# Reshaping a nanobody against a bacterial ribosome-associated protein

The target was a bacterial ribosome-associated protein, or possibly one domain of it: MTNRDDHAATTSDAPAHAESLPLRDDMIRLGQALKLAALVDDGAMAREVIEAGEVTVNGQVRTQRGAQLRDGDVVEFAGEAFVVAASRA

The starting binder was a 117-residue nanobody: EVQLVESGGGLVQPGGSLTLSCAASGFTVSSATMAWYRQAPGKKRELVAFITSLGYTKYMDSVKGRFTISRDNAKNSVYLQMNSLRAEDTAVYYCAASFPGRPGASWGQGTLVTVSS

Modelled complex:
């Protein structure tokens, strides 16, 4: 993955691109992550956009709503990106 | 070749309305996530709204209820209806297309919207 704002763009422009998504556990499923990141309104929409191939994880299209994400995984959808971050309980 | 051409920008008074258009060529707008971004002077470019290939829409909080993104597949175009415009909406507005599995987006040249008395 290259930075969508060109390789020369500073990271200060991208809070919406690299926001951390804290986990309660050490794993979150892809559909849950999109909902938690507020990029979809509900699970049905998460399933639809994921199954249509509109979501990537670490630059690879993932079509399974239940795909497991762990600390450091980068999700991209609709030109936005977030990084899954392990959170403490 | 993917091309996006914005139009419809201009000078408008606070409280006014404006419709931006984005004509696309080289791909079908229904096959991509289409988005509007804006960049005000001295600020970073920010997402305004998007519409996915499935028709799901999302808006930044400050424009909800005032702006509407829409798509016309027959004209291969995307629109941004902007109502109740405010001075803080002044920016260059860009149309963008994102494709799954491809990093980055394709961008138009931008169209200037100025909201001023």
């Amino acid at each position: 993955m290259t930075n969508r704002d060109d390789h020369a763009a500073t990271t200060s422009d991208a809070p919406a691109h690299a926001e951390s998504l804290p986990l309660r556990d050490d794993m979150i499923r892809l559909g849950q992550a999109l909902k938690l990141a507020a990029l979809v309104d509900d699970g049905a929409m998460a399933r639809e956009v994921i199954e249509a191939g509109e979501v990537t994880v670490n630059g690879q299209v993932r079509t399974q709503r239940g795909a497991q994400l762990r600390d450091g995984d980068v999700v991209e959808f609709a030109g936005e990106a977030f990084v899954v971050a392990a959170s403490r309980a | 070749e993917v091309q996006l051409v914005e139009s419809g920008g201009g000078l408008v008074q606070p409280g006014g309305s404006l419709t931006l258009s984005c004509a696309a060529s080289g791909f079908t707008v229904s096959s991509a996530t289409m988005a509007w971004y804006r960049q005000a002077p001295g600020k970073k470019r920010e997402l305004v709204a998007f519409i996915t290939s499935l028709g799901y829409t999302k808006y930044m909080d400050s424009v909800k209820g005032r702006f509407t993104i829409s798509r016309d597949n027959a004209k291969n175009s995307v629109y941004l209806q902007m109502n109740s415009l405010r001075a803080e909406d002044t920016a260059v507005y860009y149309c963008a297309a994102s494709f799954p599995g491809r990093p980055g987006a394709s961008w138009g040249q931008g169209t200037l919207v100025t909201v001023s008395s």

The site combined a helical face carrying target Met45, Glu48, Val49 and Ala52, loops bearing Asp41, Asp42 and Glu54, and a stretch of strand and turn from Glu76 to Glu80. It offered hydrophobic surface interspersed with carboxylates. Numbering is sequential along each chain, and residues belong to the binder unless marked as the target's.

At the start, CDR2 supplied most of the interface, helped by Thr33 in CDR1, while framework residues Tyr37 and Leu47 met target Glu80. All structures and changes in binding described here were computed rather than measured.

## Design 1

In the Leu54Arg, Tyr56Arg and Lys58Ser variant, the predicted interaction was weakened. These CDR2 positions had rested against target Glu48 and Met45 and hydrogen-bonded to the target's Ala38 backbone. Arginines could in principle complement the acidic surface, but no reliable pose emerged, and the starting nanobody remained the current lead.

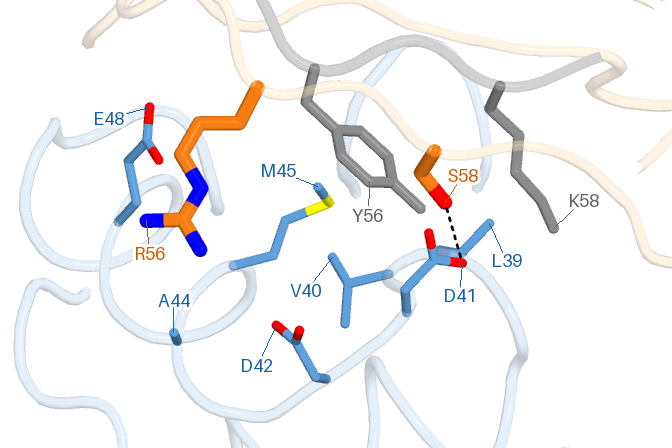
Tyr56Arg and Lys58Ser near target Asp41, Met45 and Glu48, with old side chains gray, new ones orange and target residues blue. Dashes in these pictures mark polar contacts in a single prediction; some don't hold up in repeat predictions, and the text doesn't count them.

## Design 2

The Phe50Leu, Tyr56Ile and Gly104Leu form was predicted to grip about as tightly as the current lead, and was not kept. Position 50 in CDR2 traded target Phe77 and Ala78 for target Met45, against which Ile56 lay as the tyrosine had. Position 104 in CDR3 still made no lasting contact. Aliphatic packing could apparently stand in for these rings.

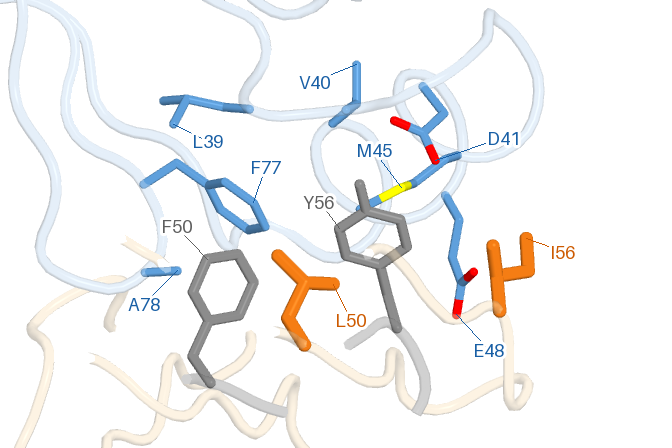
Phe50Leu and Tyr56Ile beside target Met45, Phe77 and Ala78.

## Design 3

Given Leu54Tyr, Tyr56Asn and Pro100Leu, binding was expected to be greatly diminished. Leu54 and Tyr56 had covered target Glu48 and Met45, while Pro100 in CDR3 only grazed the surface. Polar asparagine may be a poor partner for methionine, but the variant could not be placed with confidence.

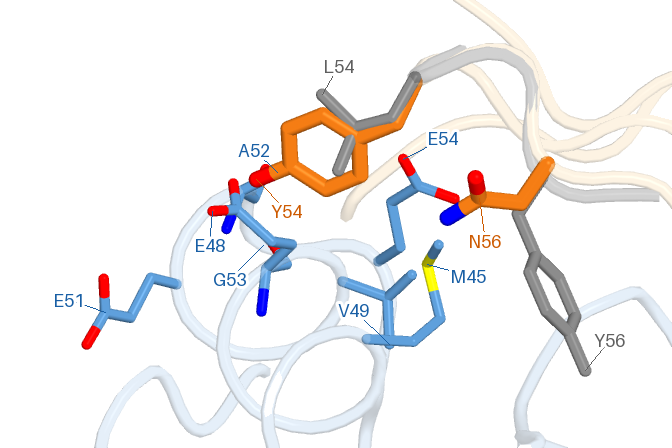
Tyr56Asn and Leu54Tyr, laid onto the earlier pose, near target Met45 and Glu48.

## Design 4

With Thr52Tyr, Ser53Asn and Leu54Ile, predicted binding went down sharply. In CDR2, Thr52 had sat against target Phe77, Ser53 had hydrogen-bonded to target Glu54, and Leu54 had touched target Glu48. The new pose was uncertain, though a ring in the space of a threonine could well have crowded the interface.

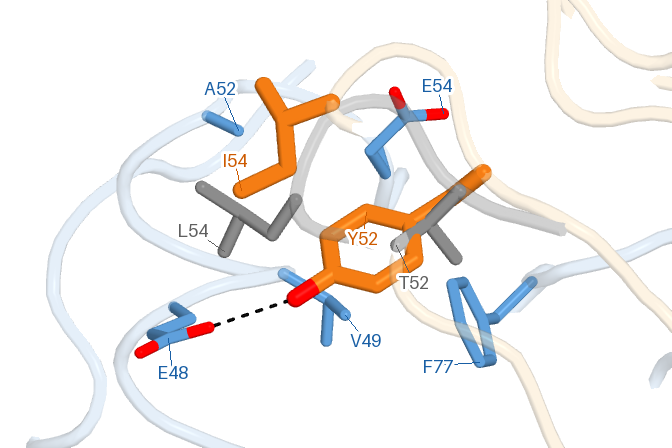
Thr52Tyr and Leu54Ile with target Glu48, Val49 and Phe77.

## Design 5

In the Thr33Ile, Thr52His and Lys58Ser variant, the modelled interaction was much weakened, with no dependable pose. Isoleucine lacks the hydroxyl with which Thr33 could bond to target Glu54, histidine added bulk where Thr52 had met target Phe77, and serine was probably too short to reach the target's Ala38 backbone. Any of these could have contributed.

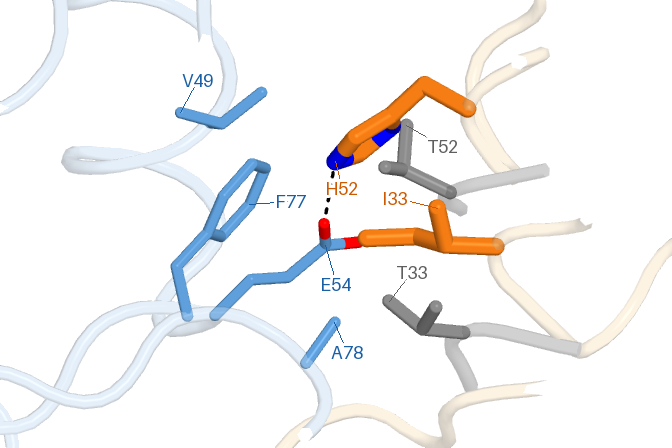
Thr52His and Thr33Ile among target Val49, Glu54, Phe77 and Ala78.

## Design 6

The Ala32Tyr, Tyr56Phe and Lys58Arg form was predicted to grip less tightly. Ala32 in CDR1 had made no stable contact, and the other edits conserved the ring facing target Met45 and the charge near target Ala38. With the new pose unresolved, the contacts did not explain the loss.

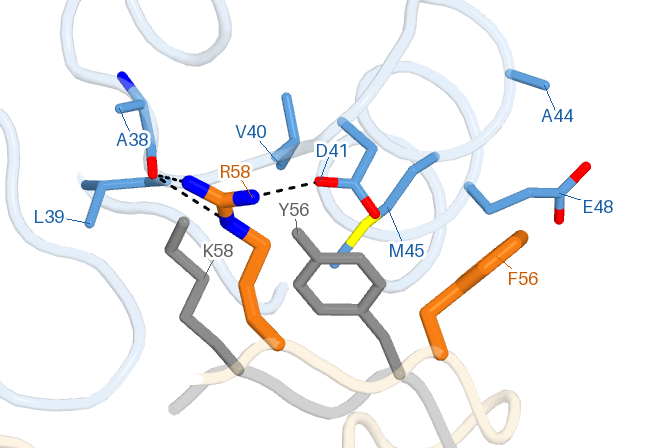
Lys58Arg and Tyr56Phe near target Ala38, Asp41 and Met45.

## Design 7

Given Leu54Arg, Tyr56Arg and Ser98Leu, much poorer binding was expected. The arginines again replaced residues lying on target Glu48 and Met45, while leucine enlarged a CDR3 residue that had merely brushed target Gly79. No trustworthy pose resulted. The arginine pair looked suspect, although it had not been tested alone.

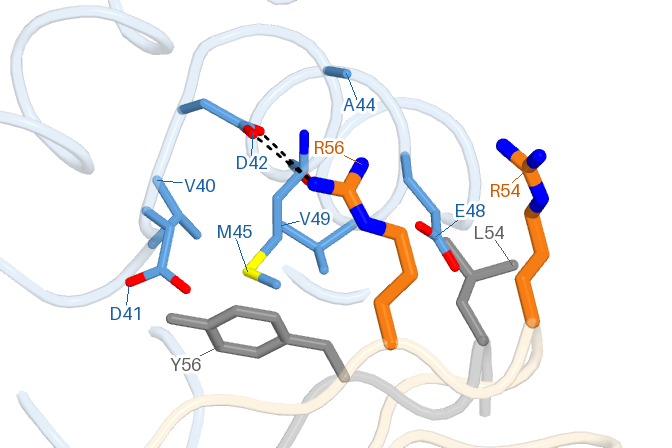
Tyr56Arg and Leu54Arg beside target Asp42, Met45 and Glu48.

## Design 8

With Phe50Ala, Leu54Tyr and Tyr56Ser, predicted binding roughly stayed put, as did the current lead. Ala50 gave up target Phe77 and Ala78, while Tyr54 leaned on target Glu48 and Ser56 hydrogen-bonded to it. The nanobody shifted, parting Leu47 from target Glu80. New contacts may have compensated: framework Arg45 bonded to the target's Gly79 backbone, and Thr52 and Lys58 met target Met45 and Asp41, respectively.

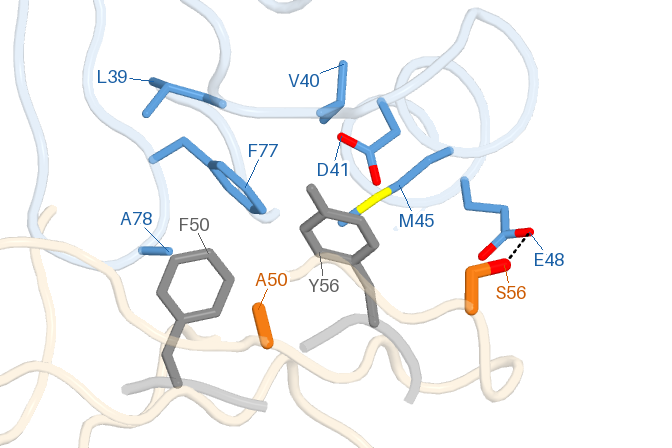
Tyr56Ser and Phe50Ala with target Glu48, Phe77 and Ala78.

## Design 9

In the Leu54Arg, Tyr56Arg and Lys58Asn variant, the predicted interaction was essentially preserved, and the current lead stood. Arg56 lay along target Met45 and formed a salt bridge with target Asp42, whereas Arg54 hardly reached target Glu48. Asn58 nestled against target Val40 and Met45 and bonded to the backbone of target Asp41, whose charge paired with Lys64. Phe50 lost target Ala78. The arginine pair was thus tolerable in some settings.

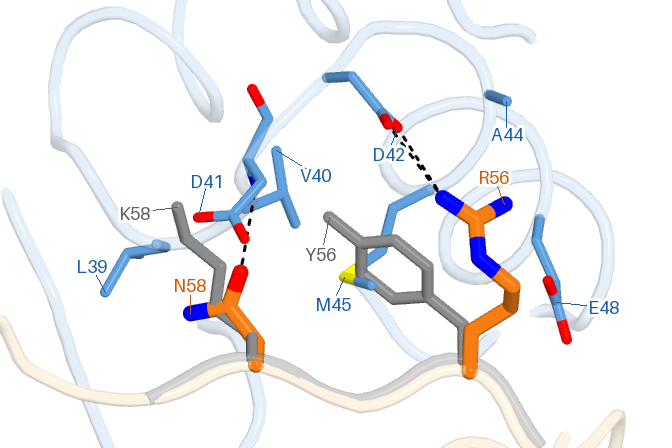
Tyr56Arg and Lys58Asn near target Asp41, Asp42 and Met45, with the old binder laid onto the new pose.

## Design 10

The Ser53Met, Tyr56Arg and Ser98Val form was predicted to grip more tightly and became the current lead. Arg56 kept the packing against target Met45 and added a salt bridge to target Glu48, a natural use of its aliphatic stem and charged tip. Met53 exchanged a hydrogen bond to target Glu54 for packing, and Val98 settled on target Ala78. Together these gains apparently outweighed the loss of the bond from Lys58 to target Ala38.

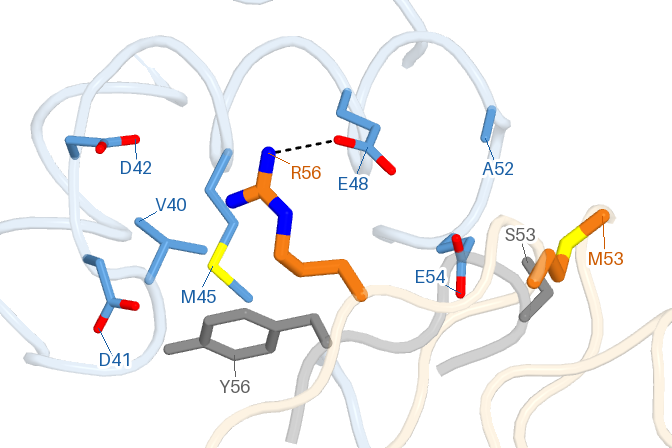
Tyr56Arg and Ser53Met beside target Met45, Glu48 and Glu54.

## Design 11

Given Thr33Gly, Phe50Tyr and Arg56Lys, expected binding fell far below that of the new lead. Glycine removed the side chain that had engaged target Glu54 and Ala78, and tyrosine brought a hydroxyl to the nonpolar patch of target Met45, Phe77 and Ala78. Lysine kept the charge that had paired with target Glu48, though not its geometry. Without a credible pose, the cause remained open.

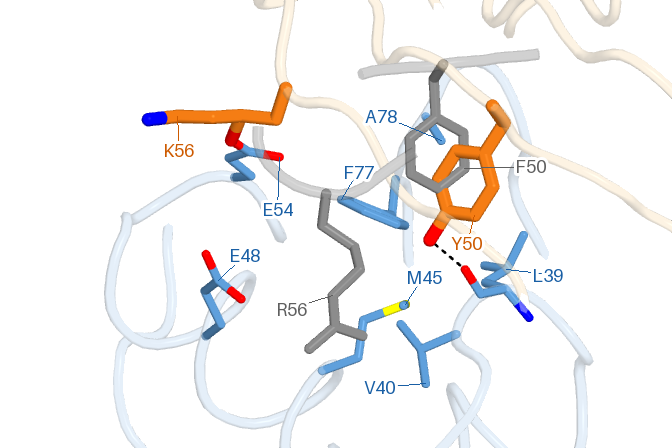
Phe50Tyr and Arg56Lys among target Met45, Glu48 and Phe77.

## Design 12

With Leu54Asp, Gly101Val and Ala105Arg, computed binding dropped steeply, and the pose became uncertain. Aspartate put a negative charge where leucine had touched target Glu48, making repulsion plausible. In CDR3, Gly101 had only skimmed target Gly53 and Val61, and Ala105 had no regular partner, but added bulk there may also have mattered.

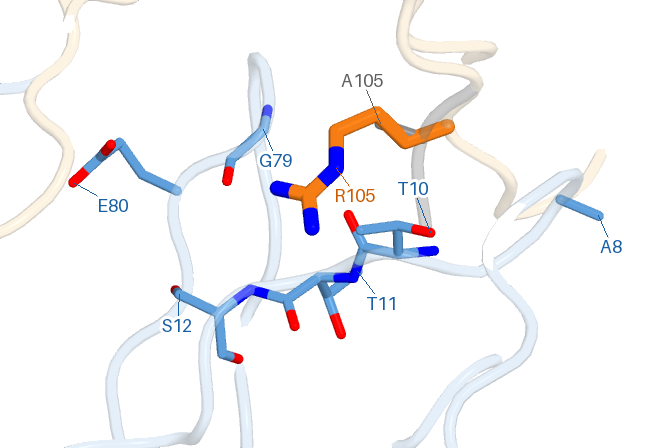
Ala105Arg, laid onto the earlier pose, near target Thr10, Gly79 and Glu80.

## Design 13

In the Thr33Tyr, Thr52Tyr and Ala105Met variant, the predicted interaction was severely weakened. Thr33 had engaged target Glu54 and Ala78, Thr52 had lightly touched target Glu48, Val49 and Glu54, and Ala105 had been free. No convincing pose was found, perhaps because the rings could not fit where the threonines had been.

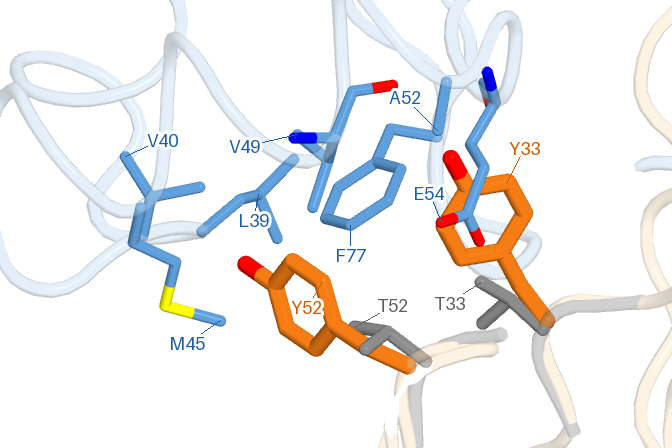
Thr33Tyr and Thr52Tyr, laid onto the earlier pose, with target Val49, Glu54 and Phe77.

## Design 14

The Lys58Asn, Val98Ser and Gly104Asn form was predicted to hold the target less tightly. Asn58 touched target Met45 but reduced a salt bridge with target Asp41 to a hydrogen bond, and position 104 lost its backbone bond to target Glu76. Those losses seem to have outweighed a new bond from Ser98 to the target's Gly79 backbone and new packing of Thr52 against target Val49.

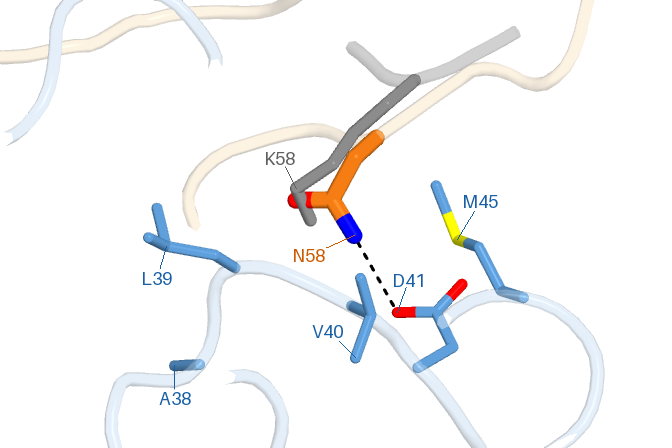
Lys58Asn beside target Leu39, Asp41 and Met45.

## Design 15

Given Met53Arg, Val98Ser and Ala105Pro, binding was expected to improve, and this became the current lead. Arg53 stayed against target Glu54, bonded to it through its own backbone, and also bonded to the target's Ala52 backbone. Ser98 traded packing against target Ala78 for a bond to the backbone of target Gly79, on which Pro105 now rested. Proline may also have stiffened CDR3, though no edit was isolated.

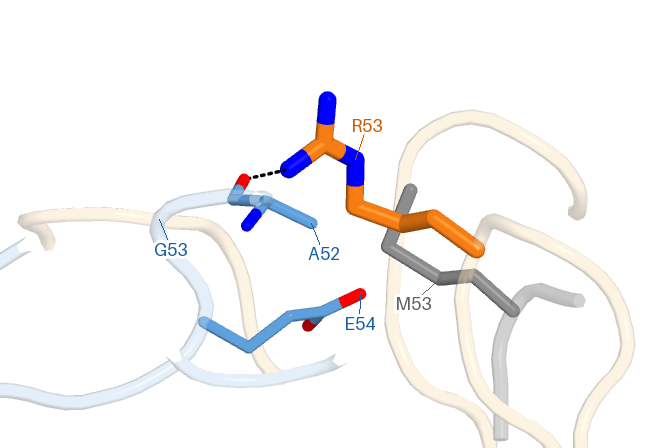
Met53Arg with target Ala52, Gly53 and Glu54.

## Design 16

With Phe50Val, Leu54Val and Lys58Ser, predicted binding went down a long way. Val50 retained target Met45 but lost target Phe77 and Ala78, position 54 swapped packing against target Ala52 for a backbone bond to target Glu48, and Ser58 offered target Asp41 a hydrogen bond instead of a salt bridge. The binder moved, and Thr33 left target Ala78, while Tyr37 and Arg53 lost their bonds to target Glu80 and Ala52. Trimming these side chains together may have unseated it.

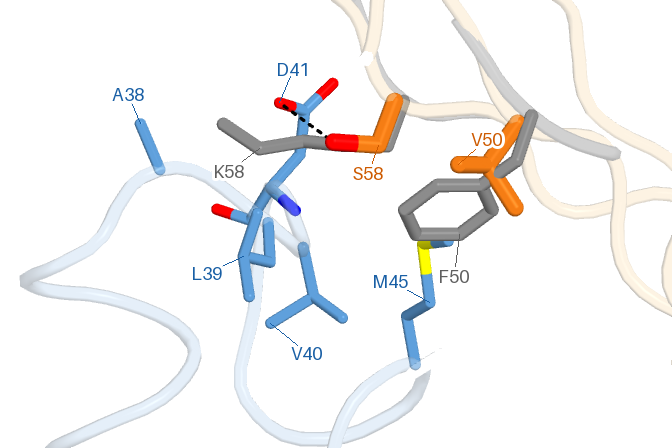
Lys58Ser and Phe50Val near target Asp41 and Met45, with the old binder laid onto the new pose.

## Design 17

In the Phe50Val, Arg53Met and Ser98Val variant, the predicted interaction was strengthened, making it the current lead. Val50 and Val98 both pressed against target Ala78, and Met53 kept the packing and backbone bond to target Glu54. Arg56 lost packing against target Glu48 but gained a salt bridge to target Asp42, Thr52 met target Val49, and Lys58 regained the target's Ala38 backbone. Valine at position 50 evidently depended on its neighbors, which here included Leu54 and Lys58.

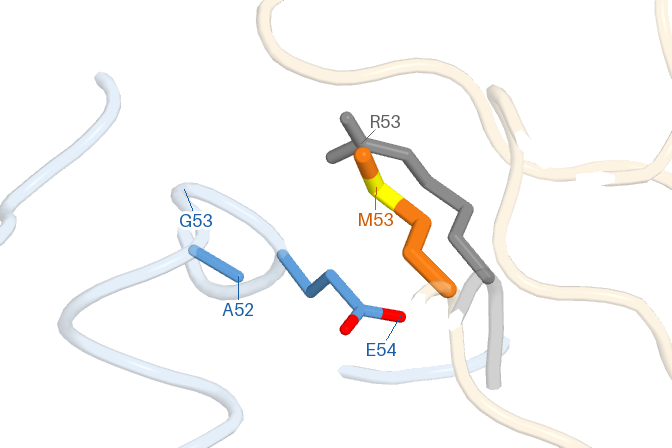
Arg53Met with target Ala52, Gly53 and Glu54.

## Design 18

The Thr52Ile, Met53Asp and Gly101Gln form was predicted to grip far less tightly and could not be reliably placed. Aspartate was probably repelled by target Glu54, where methionine had lain, and isoleucine may have crowded target Val49. Gly101 had made only glancing contact with target Thr56, Gly59 and Val61.

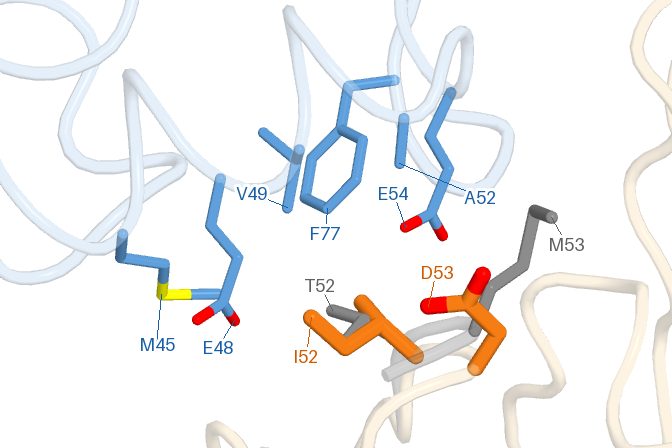
Thr52Ile and Met53Asp, laid onto the earlier pose, near target Val49 and Glu54.

## What the target wants

Design 17 was the best overall, with a confidently modelled interface and far better predicted binding than the start. It carried Phe50Val, Ser53Met, Tyr56Arg, Ser98Val and Ala105Pro: EVQLVESGGGLVQPGGSLTLSCAASGFTVSSATMAWYRQAPGKKRELVAVITMLGRTKYMDSVKGRFTISRDNAKNSVYLQMNSLRAEDTAVYYCAAVFPGRPGPSWGQGTLVTVSS

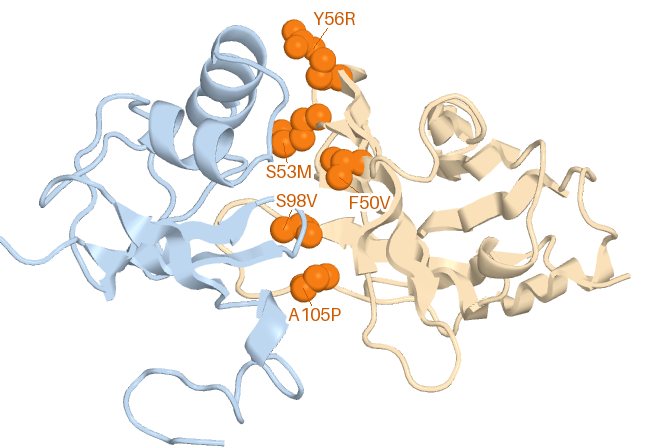
The final complex, with the target pale blue, the binder pale orange and side chains that differ from the start as orange spheres.

The predictions favored long, basic side chains that also packed against target Met45: Arg56 paired with target Asp42 and Glu48, and Lys58 with target Asp41. Around target Ala78 and Gly79 they favored the compact, nonpolar Val50, Val98 and Pro105, with Tyr37 and Leu47 holding target Glu80. Thr33 supplied a hydrogen bond to target Glu54, small Thr52 fitted against target Val49, and Met53 and Leu54 covered target Glu54 and Glu48.

They disfavored every design that replaced Thr33, enlarged Thr52, shortened Lys58 to serine or put aspartate at position 53 or 54. Because the edits always came in groups, these are inferences from combinations. Positive charge alone was not enough, and seemed most useful where a side chain could reach a carboxylate while keeping its hydrophobic contact.